# Side-chain replacements in a minibinder designed against a Clostridium DUF985 protein

The target was a DUF985 domain-containing protein from Clostridium.

Target sequence: MCKNKIDAKYFIDKLNLKPHIEGGYFNECLSSEDNYNDNQQLWTSIYFLLEQGDVSRLHILEEDELWYYHAGNSLNIYMISPEGKLTVSKLGLNIDNGETPQVLVPKGYIFGSIMEEEGFCLVGNMVAPGFIYDHFKIVNQKELLSRYPEHKETILKLTKSE

Starting minibinder: QSALEKMFDVVANNPKLMKMAAEMMDALNADGDYEKAKEIMYAIMKEAHGGDPKAYAETLKEFEGLSDEEKIEAMKKMMKKNGYHH

Predicted structure:
Amino acid sequence: MCKNKIDAKYFIDKLNLKPHIEGGYFNECLSSEDNYNDNQQLWTSIYFLLEQGDVSRLHILEEDELWYYHAGNSLNIYMISPEGKLTVSKLGLNIDNGETPQVLVPKGYIFGSIMEEEGFCLVGNMVAPGFIYDHFKIVNQKELLSRYPEHKETILKLTKSE
Amino acid sequence: QSALEKMFDVVANNPKLMKMAAEMMDALNADGDYEKAKEIMYAIMKEAHGGDPKAYAETLKEFEGLSDEEKIEAMKKMMKKNGYHH
């Protein structure tokens, strides 16, 4: 490790991050001890680490999700609203270049991310009410291209090719 | 911790198995294809234990003893535990 340089391995080891099924690394670090309902905690929070080329594929969640920058280089978050409008938010610390250190993904948005910058980005993702698998849906490429042909480039980048 | 749950840790440490788990997630979640997801789950169990017939038999026995609803829940648990974003 270079002196005074913290890399992805530092965070993977120190935060006990595990490989994520979609790519990158994660750990469920905090969750509410109180419940919102019988199936959901009030909130859940994870660390998520992406290295260059890692993809979080386009999906929908029934709850709002906050993304918090923690470390590394900037990360693009792609969102398609229910009306079909594509927005790209850049998560990072360079405010003068249009980056923000936190981003809201509203419930019902189709969203994903890809680490395009060299290196890594470490983020926090908080979901309230707390995350459950049954509220999560990956949107497949065929459906997305049919519904949003105008967003083809983004869709191909953030989905599995056939 | 059951034999299936121990296998989830093996999956997390093996890139080939993680890719197969992602394919299972696509079948179960994106496509809603339980039979395809189940076929992939069997393939994961075989690959995870290929070289340890005793561990494979224990895992297989546990999975086949589950009802269809319980098999779906086991697959969801594997996906949640092994790389679920959110």

All structures and effects described here were computed rather than measured, and may not reflect real binding.

(1) For the K76R/H85F mutant, binding was expected to be far weaker than that of the parent, the starting design. In the parent, K76 on helix 5 lay against target Y133 and formed a salt bridge with D134, while H85 in the C-terminal tail touched target H20 and hydrogen-bonded to it through its backbone. The mutant could not be placed reliably, and neither replacement could be singled out.

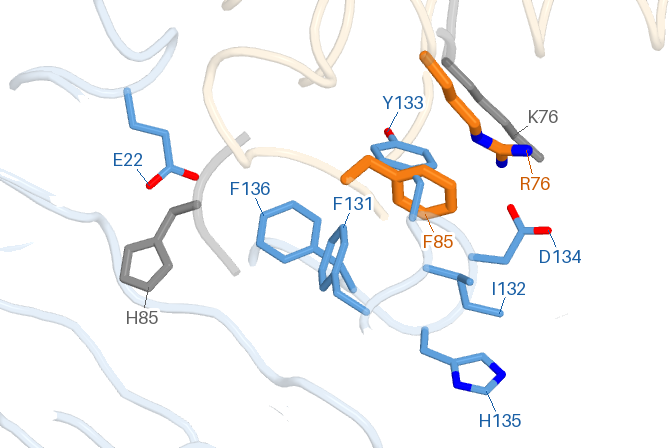
H85F and K76R laid onto the parent's pose near target F131, Y133 and D134, with old side chains gray, new ones orange and target residues blue. Here and below, any dashes link polar atoms that lie close in one sampled model; the description keeps to bonds found in a majority of the models.

(2) Predicted affinity after M25V/H85R was reduced. M25, on helix 2, had contacted target I21, E22 and I138. Valine has less reach and suits a helix less well, and arginine put a long, charged side chain where H85 had met target H20. Either might have mattered, but the mutant's position on the target was too uncertain to tell.

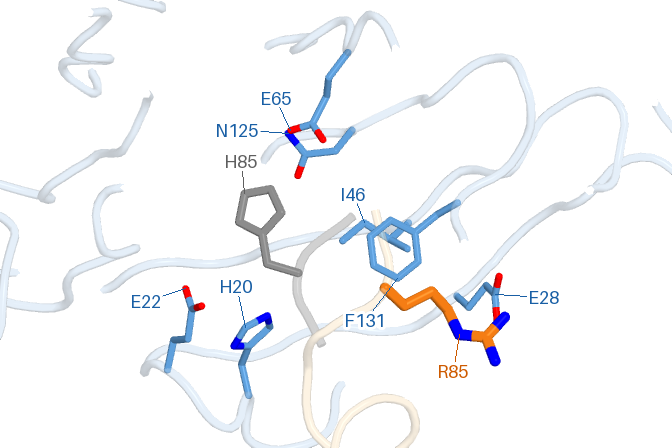
H85R laid onto the parent's pose, with target H20, E22, E65 and F131.

(3) N82L was modeled next and appeared to enhance binding. At the end of helix 5, leucine preserved the backbone hydrogen bond to target I21 and added nonpolar packing against the same residue, a plausible source of the gain. Binder H86 also shifted, giving up its earlier hydrogen bonds to target H59 and E65 and settling against I46 and N125. This mutant became the parent.

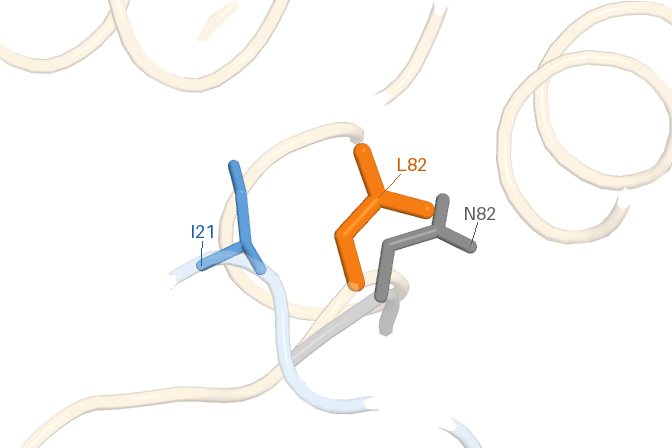
N82L beside target I21.

(4) The M18F/N29S/Y84F/H85P mutant looked like a large step backward in predicted binding. On helix 2, M18 had touched target P19 and I21, and N29 had hydrogen-bonded to the target backbone at F136 and I138, which the shorter serine might not reach. In the tail, Y84 had rested on target F131, and H85 now had hydrogen bonds to target S56, R57 and H59 that proline could hardly reproduce. No dependable binding mode emerged to separate these possibilities.

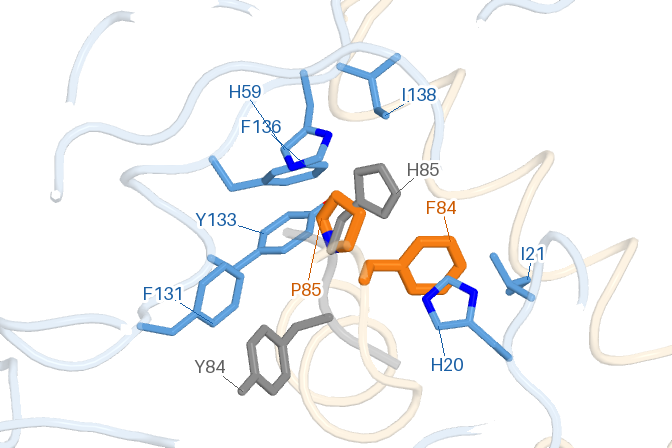
H85P and Y84F among target H20, H59, F131 and F136.

(5) For A30G, binding was expected to be weaker than the parent's. A30, on helix 2, had packed against target I138 while its backbone hydrogen-bonded to K137. The mutant's placement was uncertain, but glycine both removes the contacting methyl group and destabilizes helices, so this position probably needed a side chain.

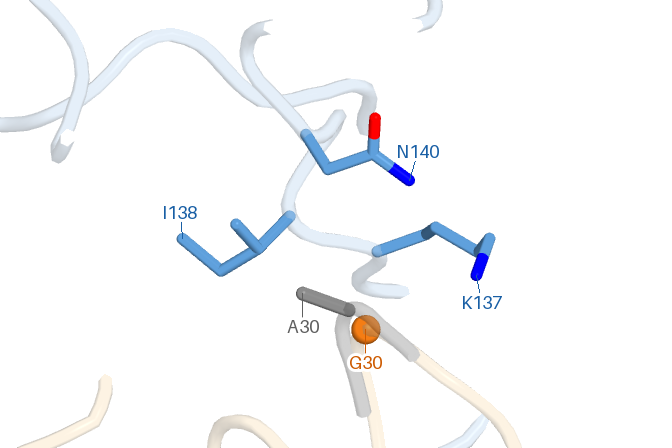
A30G beside target K137, I138 and N140.

(6) Predicted affinity after M18Y/A30E/D31R/H86W was sharply reduced, and no trustworthy arrangement of the complex was found. On helix 2, the replacements added bulk next to target P19 and I21, put a charge against I138 and reversed a charge that had only grazed N140. Tryptophan also enlarged the terminal residue, which had fitted among target I46, F48, E65 and N125. Crowding or a poorly solvated charge could each have contributed.

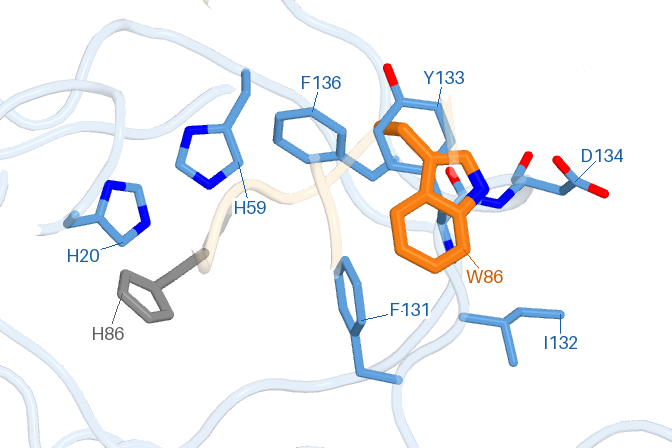
H86W laid onto the parent's pose, with target H20, H59, F131 and F136.

(7) A30L, when modeled, appeared to leave binding unaffected. Leucine maintained contact with target I138 and reached N140, although the backbone hydrogen bond to K137 was no longer seen. Binder Y84 gained contacts with target I21 and E22, while H86 lost those with I46 and N125. The site evidently had room for a larger nonpolar group, without net benefit in this parent, and the replacement was not retained.

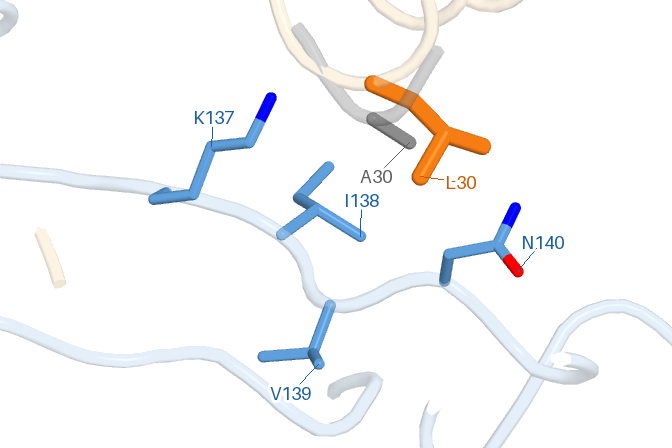
A30L beside target K137, I138, V139 and N140.

(8) The M25V/Y84W mutant looked about even with the parent in predicted binding and was set aside. Valine only brushed target I21 and I138, whereas methionine had packed against I138. Tryptophan kept the backbone hydrogen bond to target H20 and leaned on that residue instead of F131. The tolerance of M25V here cast some suspicion on H85R in mutant 2, although the parents differed and Y84W could have masked a loss.

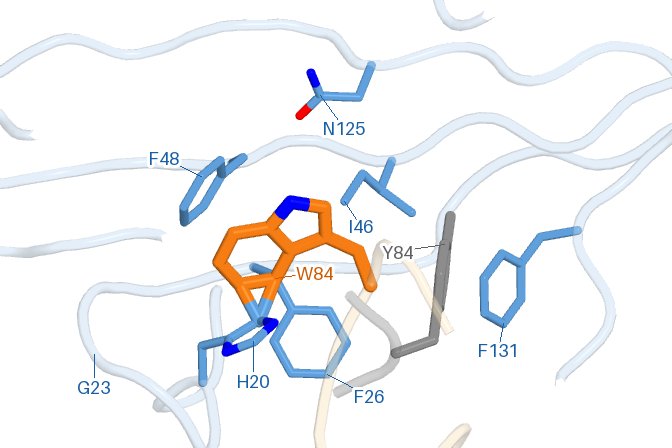
Y84W among target H20, F26, F48 and F131.

(9) For A21F/M25D/K80W/G83Q, binding was expected to be much weaker than the parent's. Binder A21 had been in marginal contact with target I21, as had G83 with target H20 and F26, while K80 had no persistent partner. All three became larger. Aspartate at binder position 25 would have faced the nonpolar target I138, near the like-charged E22, an unfavorable setting in principle. Without a reliable model of the complex, the cause remained open.

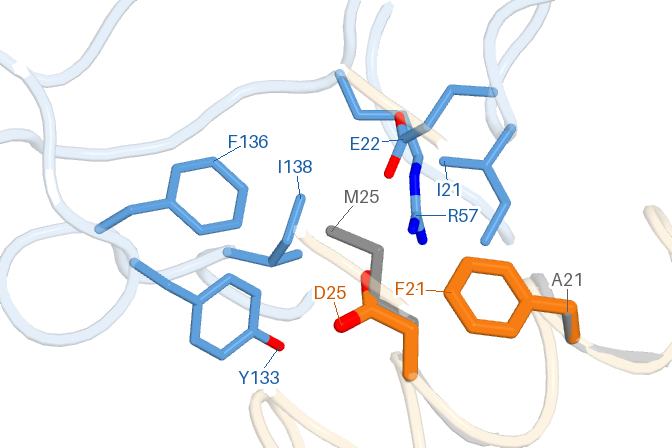
M25D and A21F laid onto the parent's pose, with target I21, E22, Y133 and I138.

(10) Predicted affinity after M25L/A30L was improved. Where M25 had packed only against target I138, leucine also met E22 and Y133. L30 touched target I138 and N140 and kept the backbone hydrogen bond to K137. In the tail, Y84 gained contacts with target H20, I21 and E22. Because A30L alone had been neutral in this parent, the gain probably came from M25L or from the pairing, perhaps because leucine filled the site while favoring the helix. Both replacements were carried forward.

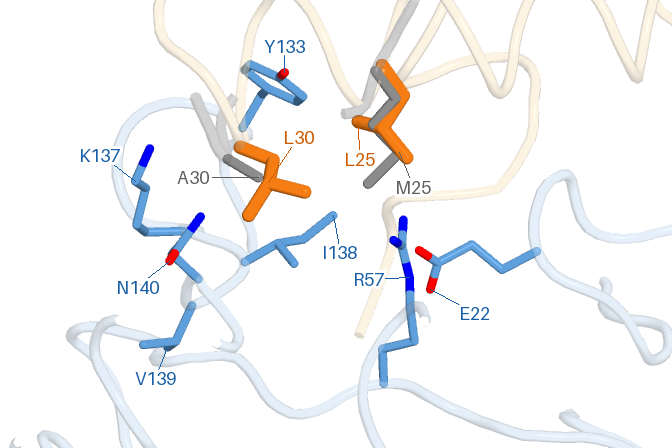
M25L and A30L with target E22, Y133, K137, I138 and N140.

(11) Y84G was modeled and appeared to strengthen binding. The tyrosine had contacted target H20, I21, E22, F131 and F136, with a hydrogen bond to E22, whereas glycine scarcely touched H20 and F131. Binder N29 gained packing against target I138, and K80 against F131, while binder A22 lost contact with target I21. The lost ring contacts did not explain the result, but a more flexible tail may have let the helices seat better. The mutant became the parent.

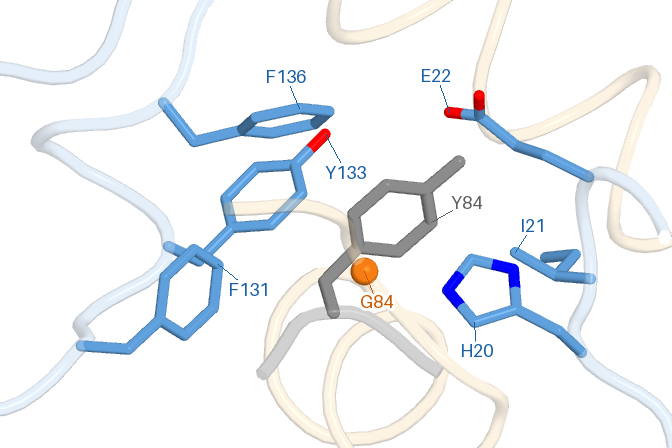
Y84G among target H20, I21, E22, F131 and F136.

(12) The A22S/D68E/K80T/H85F mutant looked like an improvement in predicted binding, and all four replacements were kept. Binder S22, like the alanine before it, only skimmed target I21, and position 68 stayed clear of the target. T80 retained the contact with target F131 but gave up the salt bridge that K80 had made with E28 in this parent. F85 packed against F131, which H85 had touched only lightly, and binder L25 lost contact with target Y133. Aromatic packing on F131 was a plausible benefit, though it was not isolated. H85F, also present in mutant 1, was therefore acceptable in at least this background.

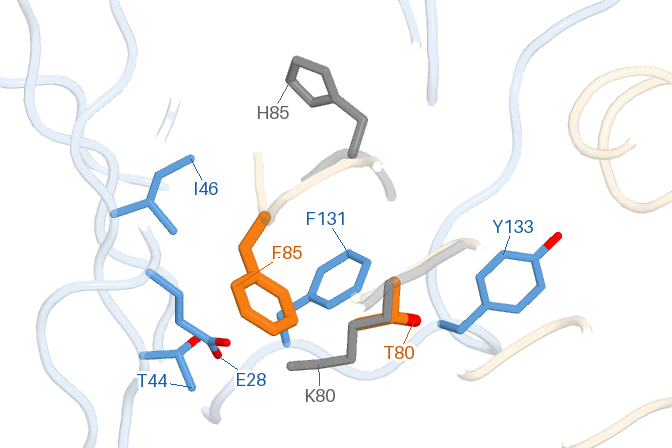
H85F and K80T with target E28, I46 and F131, the parent being laid onto the mutant's pose.

(13) For H49Y, binding was expected to be on par with the parent's. Neither histidine nor tyrosine at this helix 3 position made lasting contact with the target, consistent with the lack of effect. The parent was unchanged.

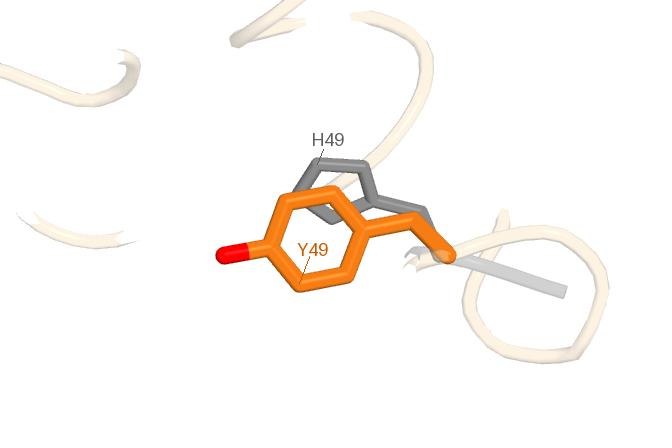
H49Y, with no target residue close enough to be drawn.

(14) Predicted affinity after L30V/K76R/K81Y/G83L was greatly reduced. Yet V30 kept the contacts with target K137, I138 and N140, R76 kept those with Y133 and D134, and Y81 stayed at the fringe of F26. L83 even added packing against target I21, Y133 and F136. Elsewhere, binder A21 lost contact with target I21, and H86 with I46. These changes did not readily account for so large a loss. Replacing glycine at the end of helix 5 may have strained the turn into the tail, but K76R, shared with mutant 1, was also a candidate.

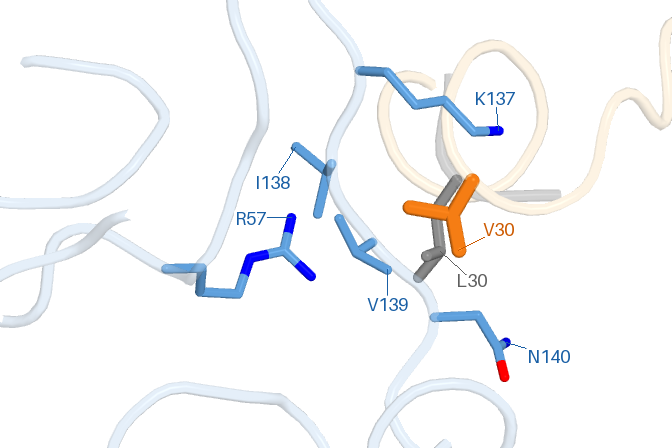
L30V beside target K137, I138 and N140.

(15) N13E/E23D, when modeled, appeared to leave binding essentially unchanged and was not adopted. Position 13, on helix 1, remained away from the target. D23, on helix 2, formed a salt bridge with target K160 that E23 had not made. Exposed ion pairs often contribute little because they compete with water, which may explain the absence of a gain.

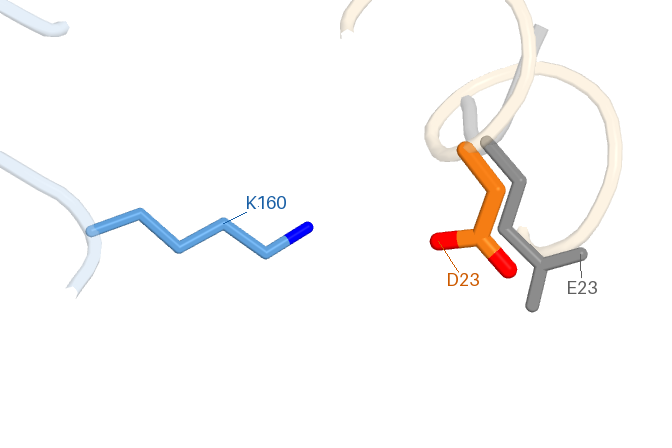
E23D beside target K160.

(16) The K77E mutant looked equivalent to the parent in predicted binding and was not kept. Neither residue at this helix 5 position engaged the target consistently, so the charge reversal presumably had little to act on. Binder H86 picked up a contact with target W67, to no evident advantage.

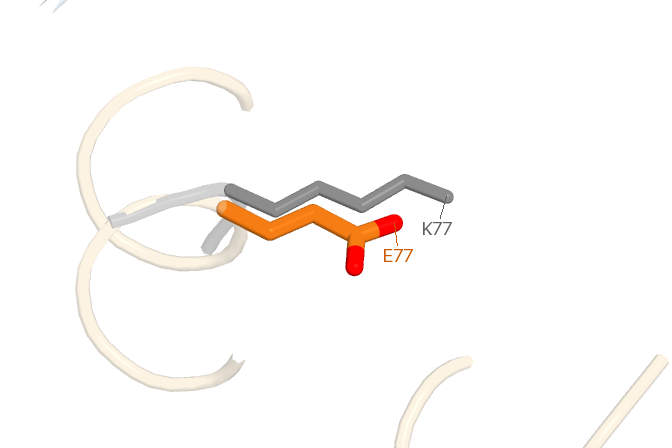
K77E, with no target residue near enough to be shown.

The best design overall was mutant 12, carrying A22S/M25L/A30L/D68E/K80T/N82L/Y84G/H85F. It was predicted to bind far better than the starting design, and its interface was modeled with confidence.

Final minibinder: QSALEKMFDVVANNPKLMKMASEMLDALNLDGDYEKAKEIMYAIMKEAHGGDPKAYAETLKEFEGLSEEEKIEAMKKMMTKLGGFH

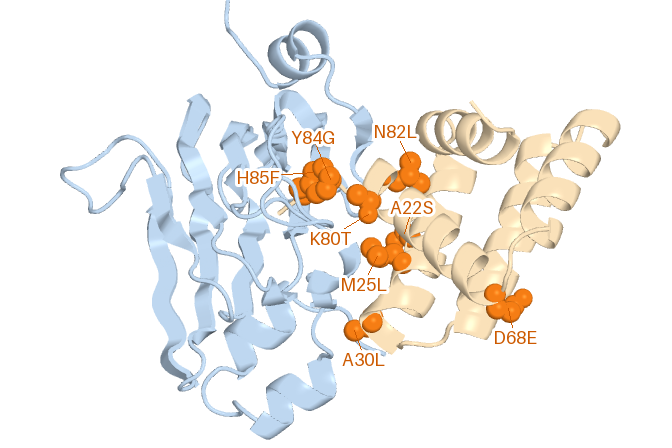
The whole final complex, with the target pale blue, the binder pale orange and the side chains that differ from the start shown as orange spheres.

Taken together, the predictions favored nonpolar coverage of target I21, Y133, F131 and I138. Binder M18, A21, L25, M79 and L82 surrounded target I21, and leucine at 82 was a benefit shown in isolation. Binder L25 and L30 covered target I138, with alanine also serviceable at 30, while T80 and F85 rested on target F131. The polar anchors in the best design were binder N29, bonded to the target backbone at F136 and I138, D26, paired with target R57 and K160, and K76, paired with target D134. Backbone hydrogen bonds joined binder 30, 82 and 83 to target K137, I21 and H20, respectively. The tail fared best with glycine at 84 and ended in H86, lodged among target I46, F48 and N125.

The predictions argued most directly against glycine at binder position 30. Charges at 25 or 30, aromatics at 18, larger residues at 83 or 86, serine at 29, arginine at 76, and arginine or proline at 85 appeared only in combinations predicted to bind more weakly, so they were suspect without being individually implicated. Replacements away from the interface and an added peripheral salt bridge offered no predicted gain.